A nanobody against a GatB/YqeY domain-containing protein

The target was a GatB/YqeY domain-containing protein from the Terrabacteria group, possibly just one domain of it: MEKAEQEIKILNEFLPQQLSAEELRVLVQEAVQESGASSMAEIGKVMGALMPKIRGRADGKQANQIVRELLGAE

The starting binder was this nanobody: QVQLQESGGGLVQAGGSLRLSCAASGYTISDRDMGWYRQAPGKEREFVAAIARGLPPDYADSVKGRFTISRDNAKNTVYLQMNSLKPEDTAVYYCAAIFLDDPLEMYWGQGTQVTVSS

Structure prediction before any mutation:
């Protein structure tokens, strides 16, 4: 119990700094722009450009929401 | 637990054809977004083709008209038919599962080498 909480806290200190919502939106916009994608049919291009940019620094829910917003998903 | 295994790579002469396969386990590919990417030595991994749920496949400009992505849901397998191969197509080809639901993720296979000799 206390040991597990301490180990989690130590591990979190070594994780990459997480992107803010604004930083994440910028990176998603860049990936969409670089790929030239305009719809969800082109998500493969976007993901190929996006994943290296975020490198485990992003909330996946938030990233998903932004991607769908920019590509016009319903 | 998602596992993707590519196969079908090899050495082929320019102008030739290869068909890559990607068998999935721990994951059902029907109604999912799947893709192929490639990485040449010293370069970043790049998009080749994807098949998105419900709609026309998408291709990198460099492979349009030469490559065709398809899926066989009964075999839980995605294919990449590669025609009119060029030396610049030489790379390790990776299959990917694209998760857009929650969370946003990509799962990768181990890759299969394609070498196109001139």
């Amino acid at each position: 119990m206390e040991k597990a909480e301490q180990e989690i806290k130590i591990l979190n200190e070594f994780l990459p700094q997480q992107l803010s919502a604004e930083e994440l939106r910028v990176l998603v916009q860049e990936a969409v722009q670089e790929s030239g994608a305009s719809s969800m049919a082109e998500i493969g291009k976007v993901m190929g450009a996006l994943m290296p940019k975020i490198r485990g620094r992003a909330d996946g829910k938030q990233a998903n929401q932004i991607v769908r917003e920019l590509l016009g998903a319903e | 637990q998602v596992q993707l295994q590519e196969s079908g790579g090899g050495l082929v002469q320019a102008g030739g054809s290869l068909r890559l396969s990607c068998a999935a386990s721990g994951y059902t590919i029907s109604d999912r977004d799947m893709g192929w990417y490639r990485q040449a030595p010293g370069k970043e991994r790049e998009f080749v083709a994807a098949i998105a749920r419900g709609l026309p496949p998408d291709y990198a400009d460099s492979v349009k008209g030469r490559f065709t992505i398809s899926r066989d849901n009964a075999k839980n397998t995605v294919y990449l038919q590669m025609n009119s191969l060029k030396p610049e197509d030489t790379a390790v080809y990776y299959c990917a599962a694209i998760f857009l639901d929650d969370p946003l993720e990509m799962y990768w296979g181990q890759g299969t080498q394609v070498t196109v000799s001139s």

The site was mostly helical. One part of the target ran from the loop residues Met40, Ala41 and Glu42 into a helix bearing Ile43, Gly44, Lys45, Met47 and Met51. Another ran from Gly60 and Lys61 through Asn64 to Arg68. At the start, the nanobody's framework residues Tyr37 and Phe47 met the target around Gly44, its CDR2 residue Asp58 faced Glu42 and Lys45, and its CDR3 reached across both parts.

Residues are numbered sequentially along each chain, not by an antibody scheme, and every mutation was in the nanobody. All the structures and binding changes I will describe were computed, and none was measured in the lab. Each mutant was built on the running best and compared with it.

We began with D58S in CDR2, and predicted affinity was lower. Asp58 had formed a salt bridge with the target's Lys45 while sitting close to the like-charged Glu42. Serine removed that repulsion, but it also lost Lys45 and only rested against Glu42. The attraction was probably worth more than the relief.

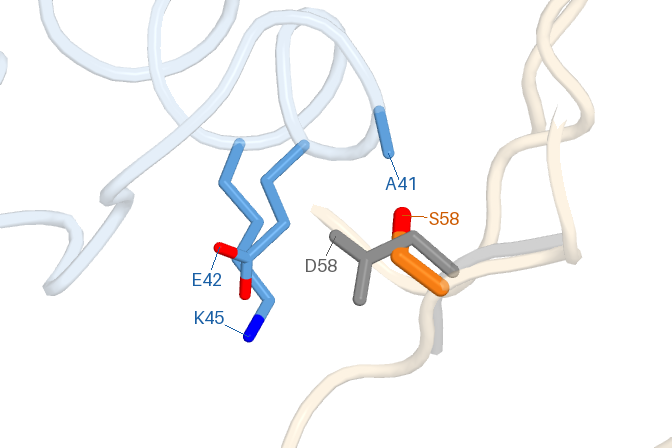
D58S beside target Ala41, Glu42 and Lys45, with the old side chain gray, the new one orange and the target's residues blue. The close-ups each come from a single predicted structure, whose polar contacts are dashed; the text follows the consensus of the predictions, so the two can differ.

The next mutant paired A52T in CDR2 with P103E in CDR3, and it was predicted to boost binding. Thr52, like the alanine, only brushed the target's Met40 and Ala41, now grazing Ile43 too. Glu103 kept the proline's contact with target Gly60 and added Lys61, a plausible neighbor for a long acidic side chain. Nearby, the binder's Asp102 gained a backbone hydrogen bond to target Asn64, while its Leu104 stopped packing against Gly60. Neither mutation was tested alone, and both went into the running best.

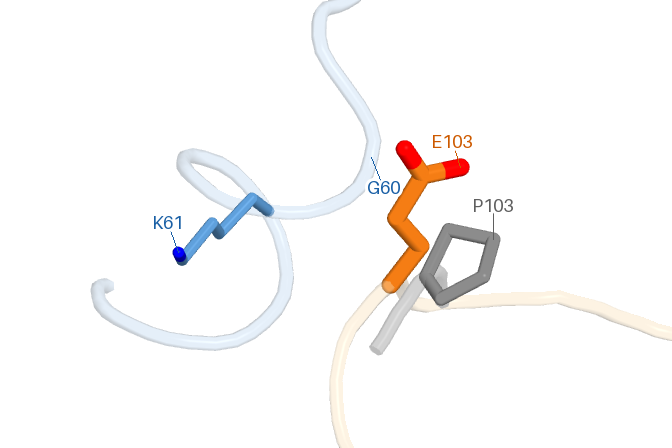
P103E with target Gly60 and Lys61.

With L55I, D58N and D102E together, predicted affinity was essentially unchanged. Ile55 lay against target Ala41 as leucine had, and Glu102 preserved both the salt bridge to Lys61 and the backbone bond to Asn64. Asn58 gave up the Lys45 salt bridge but hydrogen-bonded to the backbone of Ala41. That bond, with some extra packing from the binder's Tyr37, Ile98 and Leu100, may have covered the loss. The mutations were not kept.

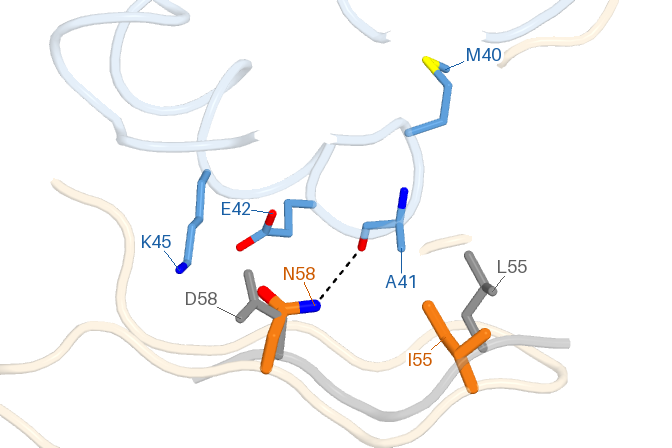
D58N and L55I near target Met40, Ala41, Glu42 and Lys45.

In CDR3, L100F with D101P was predicted to diminish binding. Leu100 had touched the target's Ile43 and made backbone hydrogen bonds to Asn64 and Arg68. Phenylalanine spread farther, onto Met40, Met47, Asn64 and Val67, but those bonds disappeared. Pro101 hardly met the target, and the binder also lost Asp102's bond to Asn64 and Glu103's packing on Lys61. The bulky ring or the rigid proline may have displaced the loop, and wider contact did not make up for it.

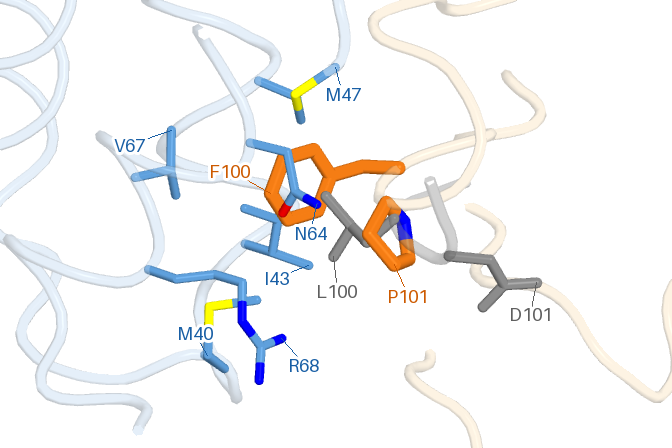
L100F and D101P with target Met40, Ile43, Met47, Asn64, Val67 and Arg68.

Then came D33L in CDR1 with L100I and L104F in CDR3, and predicted affinity was far lower. Asp33 and Leu100 had both rested on target Ile43. Leu104 had nestled against Met47, Ala63 and Asn64, with its backbone bonded to that of Gly60. The mutant could not be placed reliably on the target, so there were no new contacts to interpret and no way to single out one mutation.

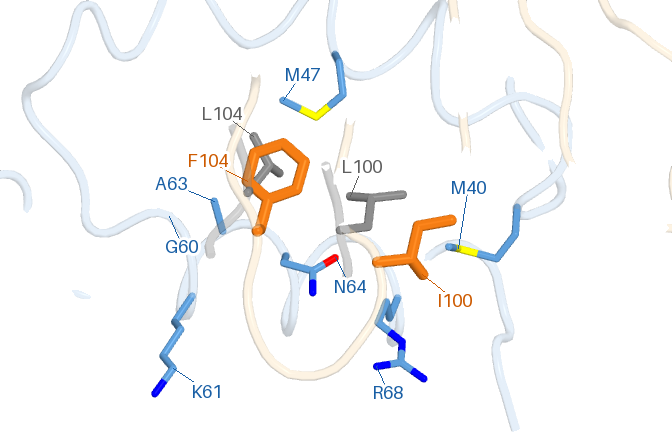
L104F and L100I with target Met40, Met47, Gly60, Lys61, Ala63, Asn64 and Arg68.

Y59D in CDR2 and M106Y in CDR3 were together predicted to diminish binding sharply. Tyr59 had only skimmed the target's Lys45, whereas Met106 had lain against Met47 and Met51. A stiff, polar-tipped ring might fit poorly between those flexible methionines, but Tyr59 might equally have supported the nanobody's own structure. The modelled complex was too uncertain to decide.

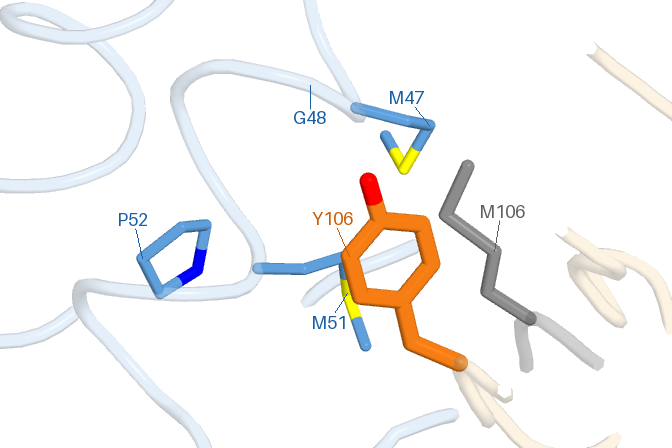
M106Y with target Met47, Gly48, Met51 and Pro52.

D102H, in CDR3, left predicted affinity about where it was. Histidine lost the salt bridge to target Lys61 and retained the backbone hydrogen bond to Asn64. That suggested the main chain mattered more here than the charge. Asp102 stayed in the running best.

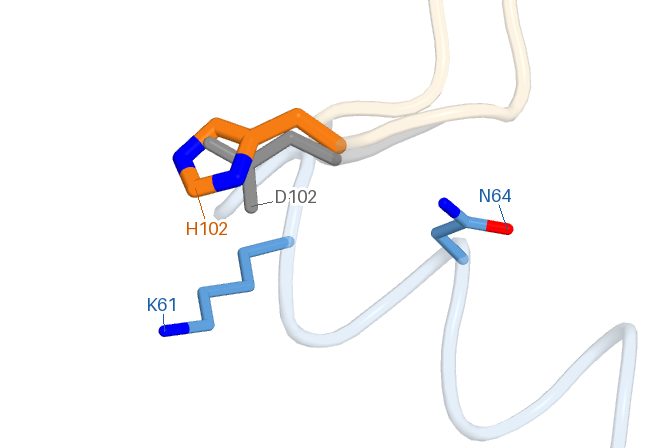
D102H with target Lys61 and Asn64.

One position earlier, D101S gave lower predicted affinity. Aspartate and serine both made only glancing contact with the target's Asn64 and Arg68, so the contacts did not explain the result. Aspartate may have helped shape the loop or attracted Arg68 from a distance.

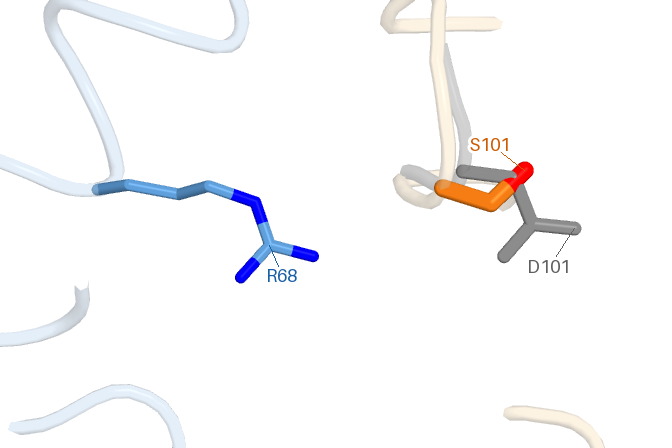
D101S near target Arg68.

L100M was predicted to boost binding. Methionine kept the backbone bonds to the target's Asn64 and Arg68 and extended the packing from Ile43 alone to Met40, Asn64, Val67 and Arg68 as well. Its flexible, unbranched side chain apparently filled this surface without pulling the main chain away. This mutant became the running best.

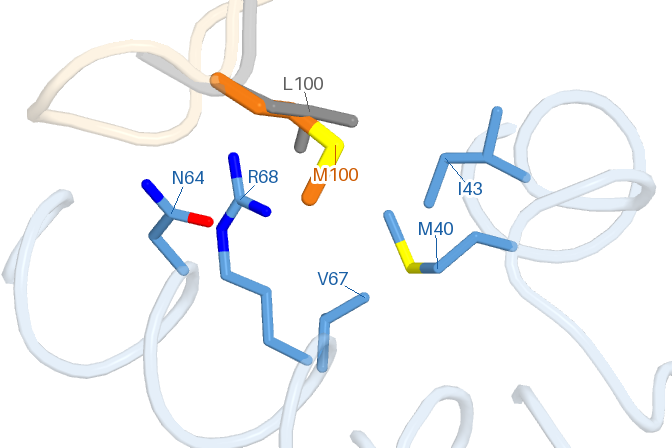
L100M with target Met40, Ile43, Asn64, Val67 and Arg68.

At the same position, M100T made predicted affinity lower. The backbone bonds survived, but the short threonine packed only against target Ile43, and the binder's Asp33 lost its own contact with that residue. Reduced nonpolar contact was the likely cost, and Met100 stayed.

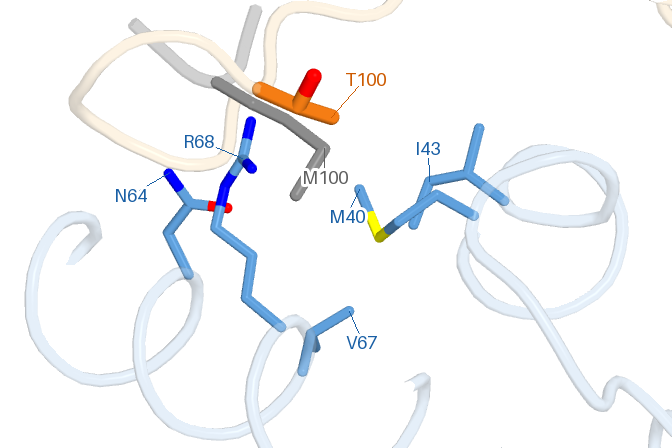
M100T with target Met40, Ile43, Asn64, Val67 and Arg68.

The next mutant combined M100T with L55G and P56K in CDR2, and predicted affinity was higher. Gly55 gave up leucine's contact with target Ala41, which Lys56 now grazed and the binder's Thr52 packed against. Thr100 held both backbone bonds and leaned on target Met40. In the framework, the binder's Glu44 gained a salt bridge with the target's Arg55, while in CDR3 Ile98 lost touch with target Met47.

Since M100T alone had been unfavorable, the gain probably depended on the CDR2 pair. Introducing a glycine and removing a proline could have loosened that loop and let the nanobody settle differently. All three mutations were carried into the running best.

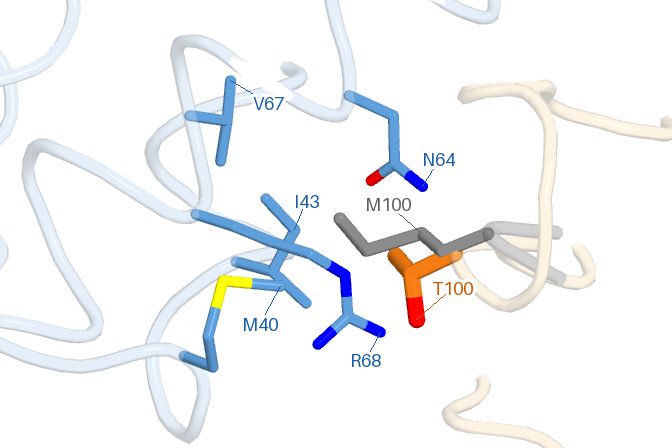
M100T, from the triple mutant, with target Met40, Ile43, Asn64, Val67 and Arg68.

On that background, D58P was predicted to diminish binding. Proline still touched the target's Lys45 and escaped the repulsion from Glu42, but it could form no salt bridge. Like serine earlier, it gave up that interaction without making a new polar one, which may explain both results.

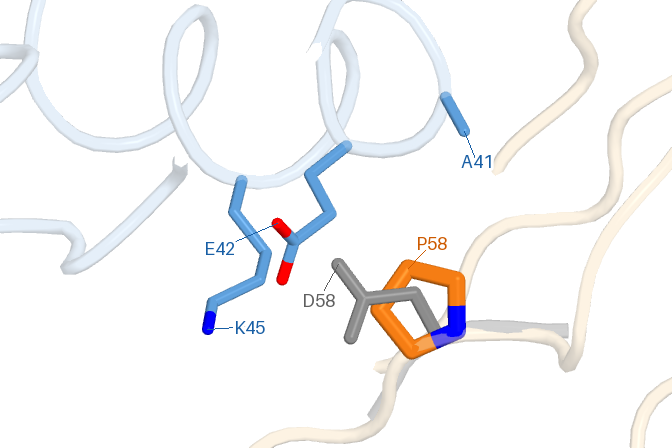
D58P with target Ala41, Glu42 and Lys45.

For D58Y, D102E and L104F, predicted affinity was much lower. No dependable binding geometry emerged. Glu102 had been tolerated in an earlier combination, so the two rings were the likelier causes: one removed the acid facing target Lys45, and the other enlarged the side chain lying against Met47 and Ala63.

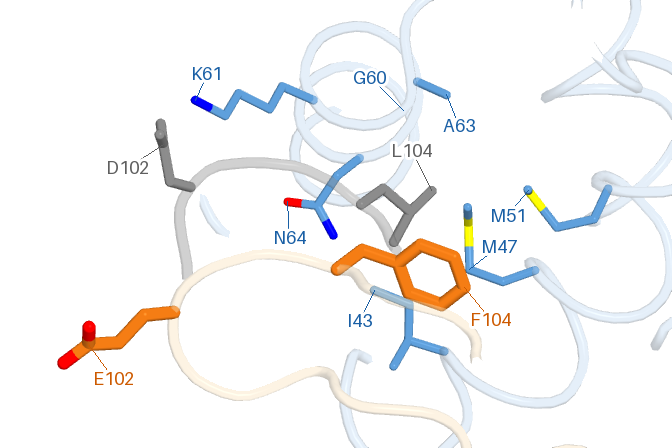
L104F and D102E with target Ile43, Met47, Met51, Gly60, Lys61, Ala63 and Asn64.

I98N with L104H, both in CDR3, was predicted to diminish binding severely. Ile98 had packed against the target's Ile43, and Leu104 against Met47, Ala63 and Asn64. Polar replacements could be costly to bury on this largely nonpolar surface, although the mutant gave no trustworthy complex in which to check that.

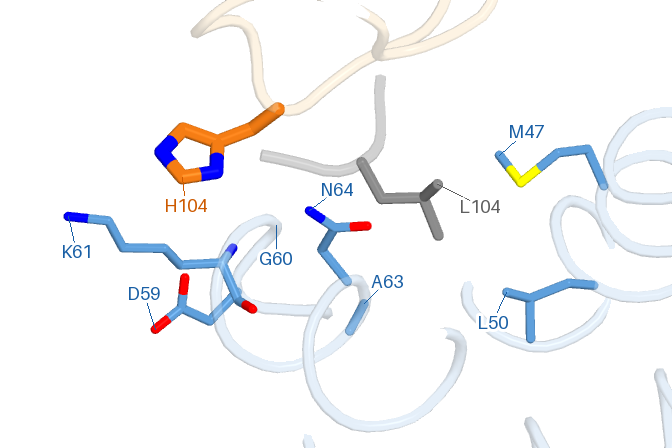
L104H, laid onto the earlier design's pose, with target Met47, Leu50, Asp59, Gly60, Lys61, Ala63 and Asn64.

Combining D58F with L104G also gave far lower predicted affinity. Phenylalanine could not pair with the charge of target Lys45, and glycine left no side chain to cover Met47 and Ala63. Either loss could have mattered, and the nanobody's position on the target was left uncertain.

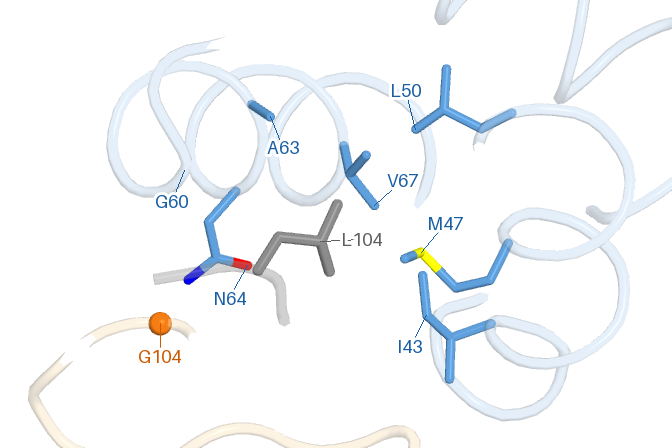
L104G, laid onto the earlier design's pose, with target Ile43, Met47, Leu50, Gly60, Ala63, Asn64 and Val67.

T100I and D101F together brought a steep fall in predicted affinity. They altered the stretch of CDR3 whose backbone had bonded to the target's Asn64 and Arg68, and no convincing arrangement was found. Serine at 101 had already been unfavorable, so losing Asp101 may have contributed, but Ile100 could not be cleared either.

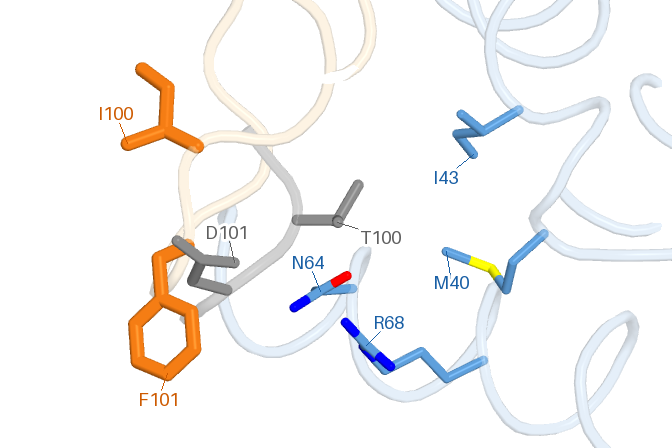
T100I and D101F, laid onto the earlier design's pose, with target Met40, Ile43, Asn64 and Arg68.

With D33L, D58N and D102E, predicted affinity was again far lower. There was no reliable model of the complex. Asn58 and Glu102 had been tolerated together on an earlier background, so suspicion fell on D33L, which had appeared in another large drop. Yet Asp33 now only grazed the target's Met40 and Ile43, so its contacts offered little explanation.

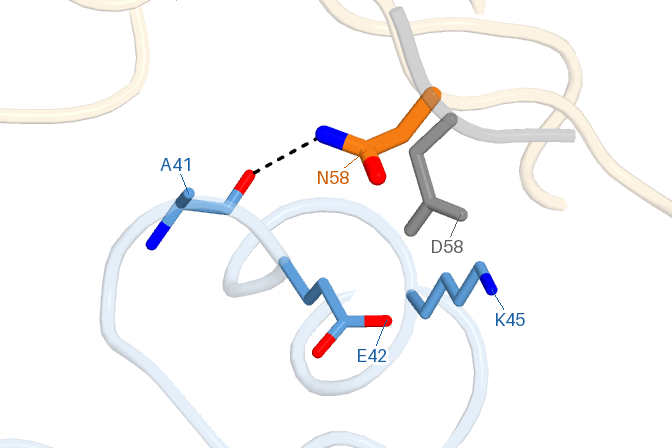
D58N with target Ala41, Glu42 and Lys45.

The best design overall therefore carried A52T, L55G, P56K, L100T and P103E relative to the start. Its predicted affinity was far higher than the starting nanobody's, and its interface was modelled with moderate confidence. Here is its sequence: QVQLQESGGGLVQAGGSLRLSCAASGYTISDRDMGWYRQAPGKEREFVAAITRGGKPDYADSVKGRFTISRDNAKNTVYLQMNSLKPEDTAVYYCAAIFTDDELEMYWGQGTQVTVSS

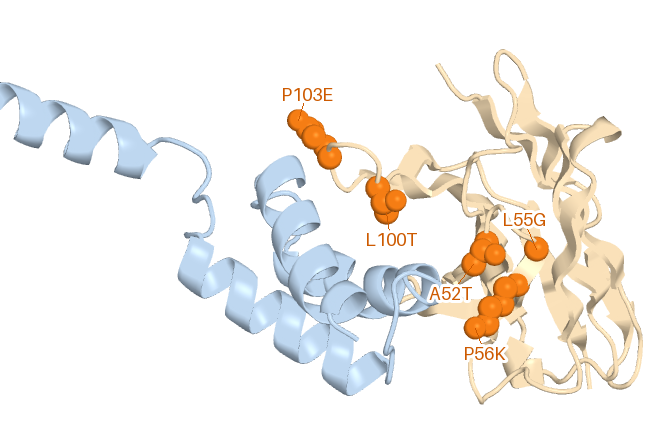
The final complex, with the target pale blue, the binder pale orange and the side chains that differ from the start shown as orange spheres.

So what did this target want from a binder? The predictions favored a CDR3 whose backbone bonded to the target's Asn64 and Arg68 from position 100, to Asn64 from 102, and to Gly60 from 104. Around those bonds they favored nonpolar side chains, with Ile98 on target Ile43, Leu104 on Met47 and Ala63, and Met106 on Met47 and Met51. Methionine beat leucine and threonine at 100 in direct comparisons, and threonine prevailed only alongside Gly55 and Lys56.

Elsewhere, the binder's Tyr37 and Phe47 covered the target around Gly44, and its Thr52 met Ala41. Acidic side chains faced the target's basic ones, with Asp58 at Lys45, Glu44 at Arg55, and Asp102 and Glu103 at Lys61, although the charge at 102 appeared dispensable.

The predictions argued against removing Asp58 without a compensating polar contact, replacing Asp101, or trading CDR3's backbone bonds for bulk. They also advised caution with Leu104 and Asp33. Every mutant that changed either had much lower predicted affinity, though each of those carried other mutations too.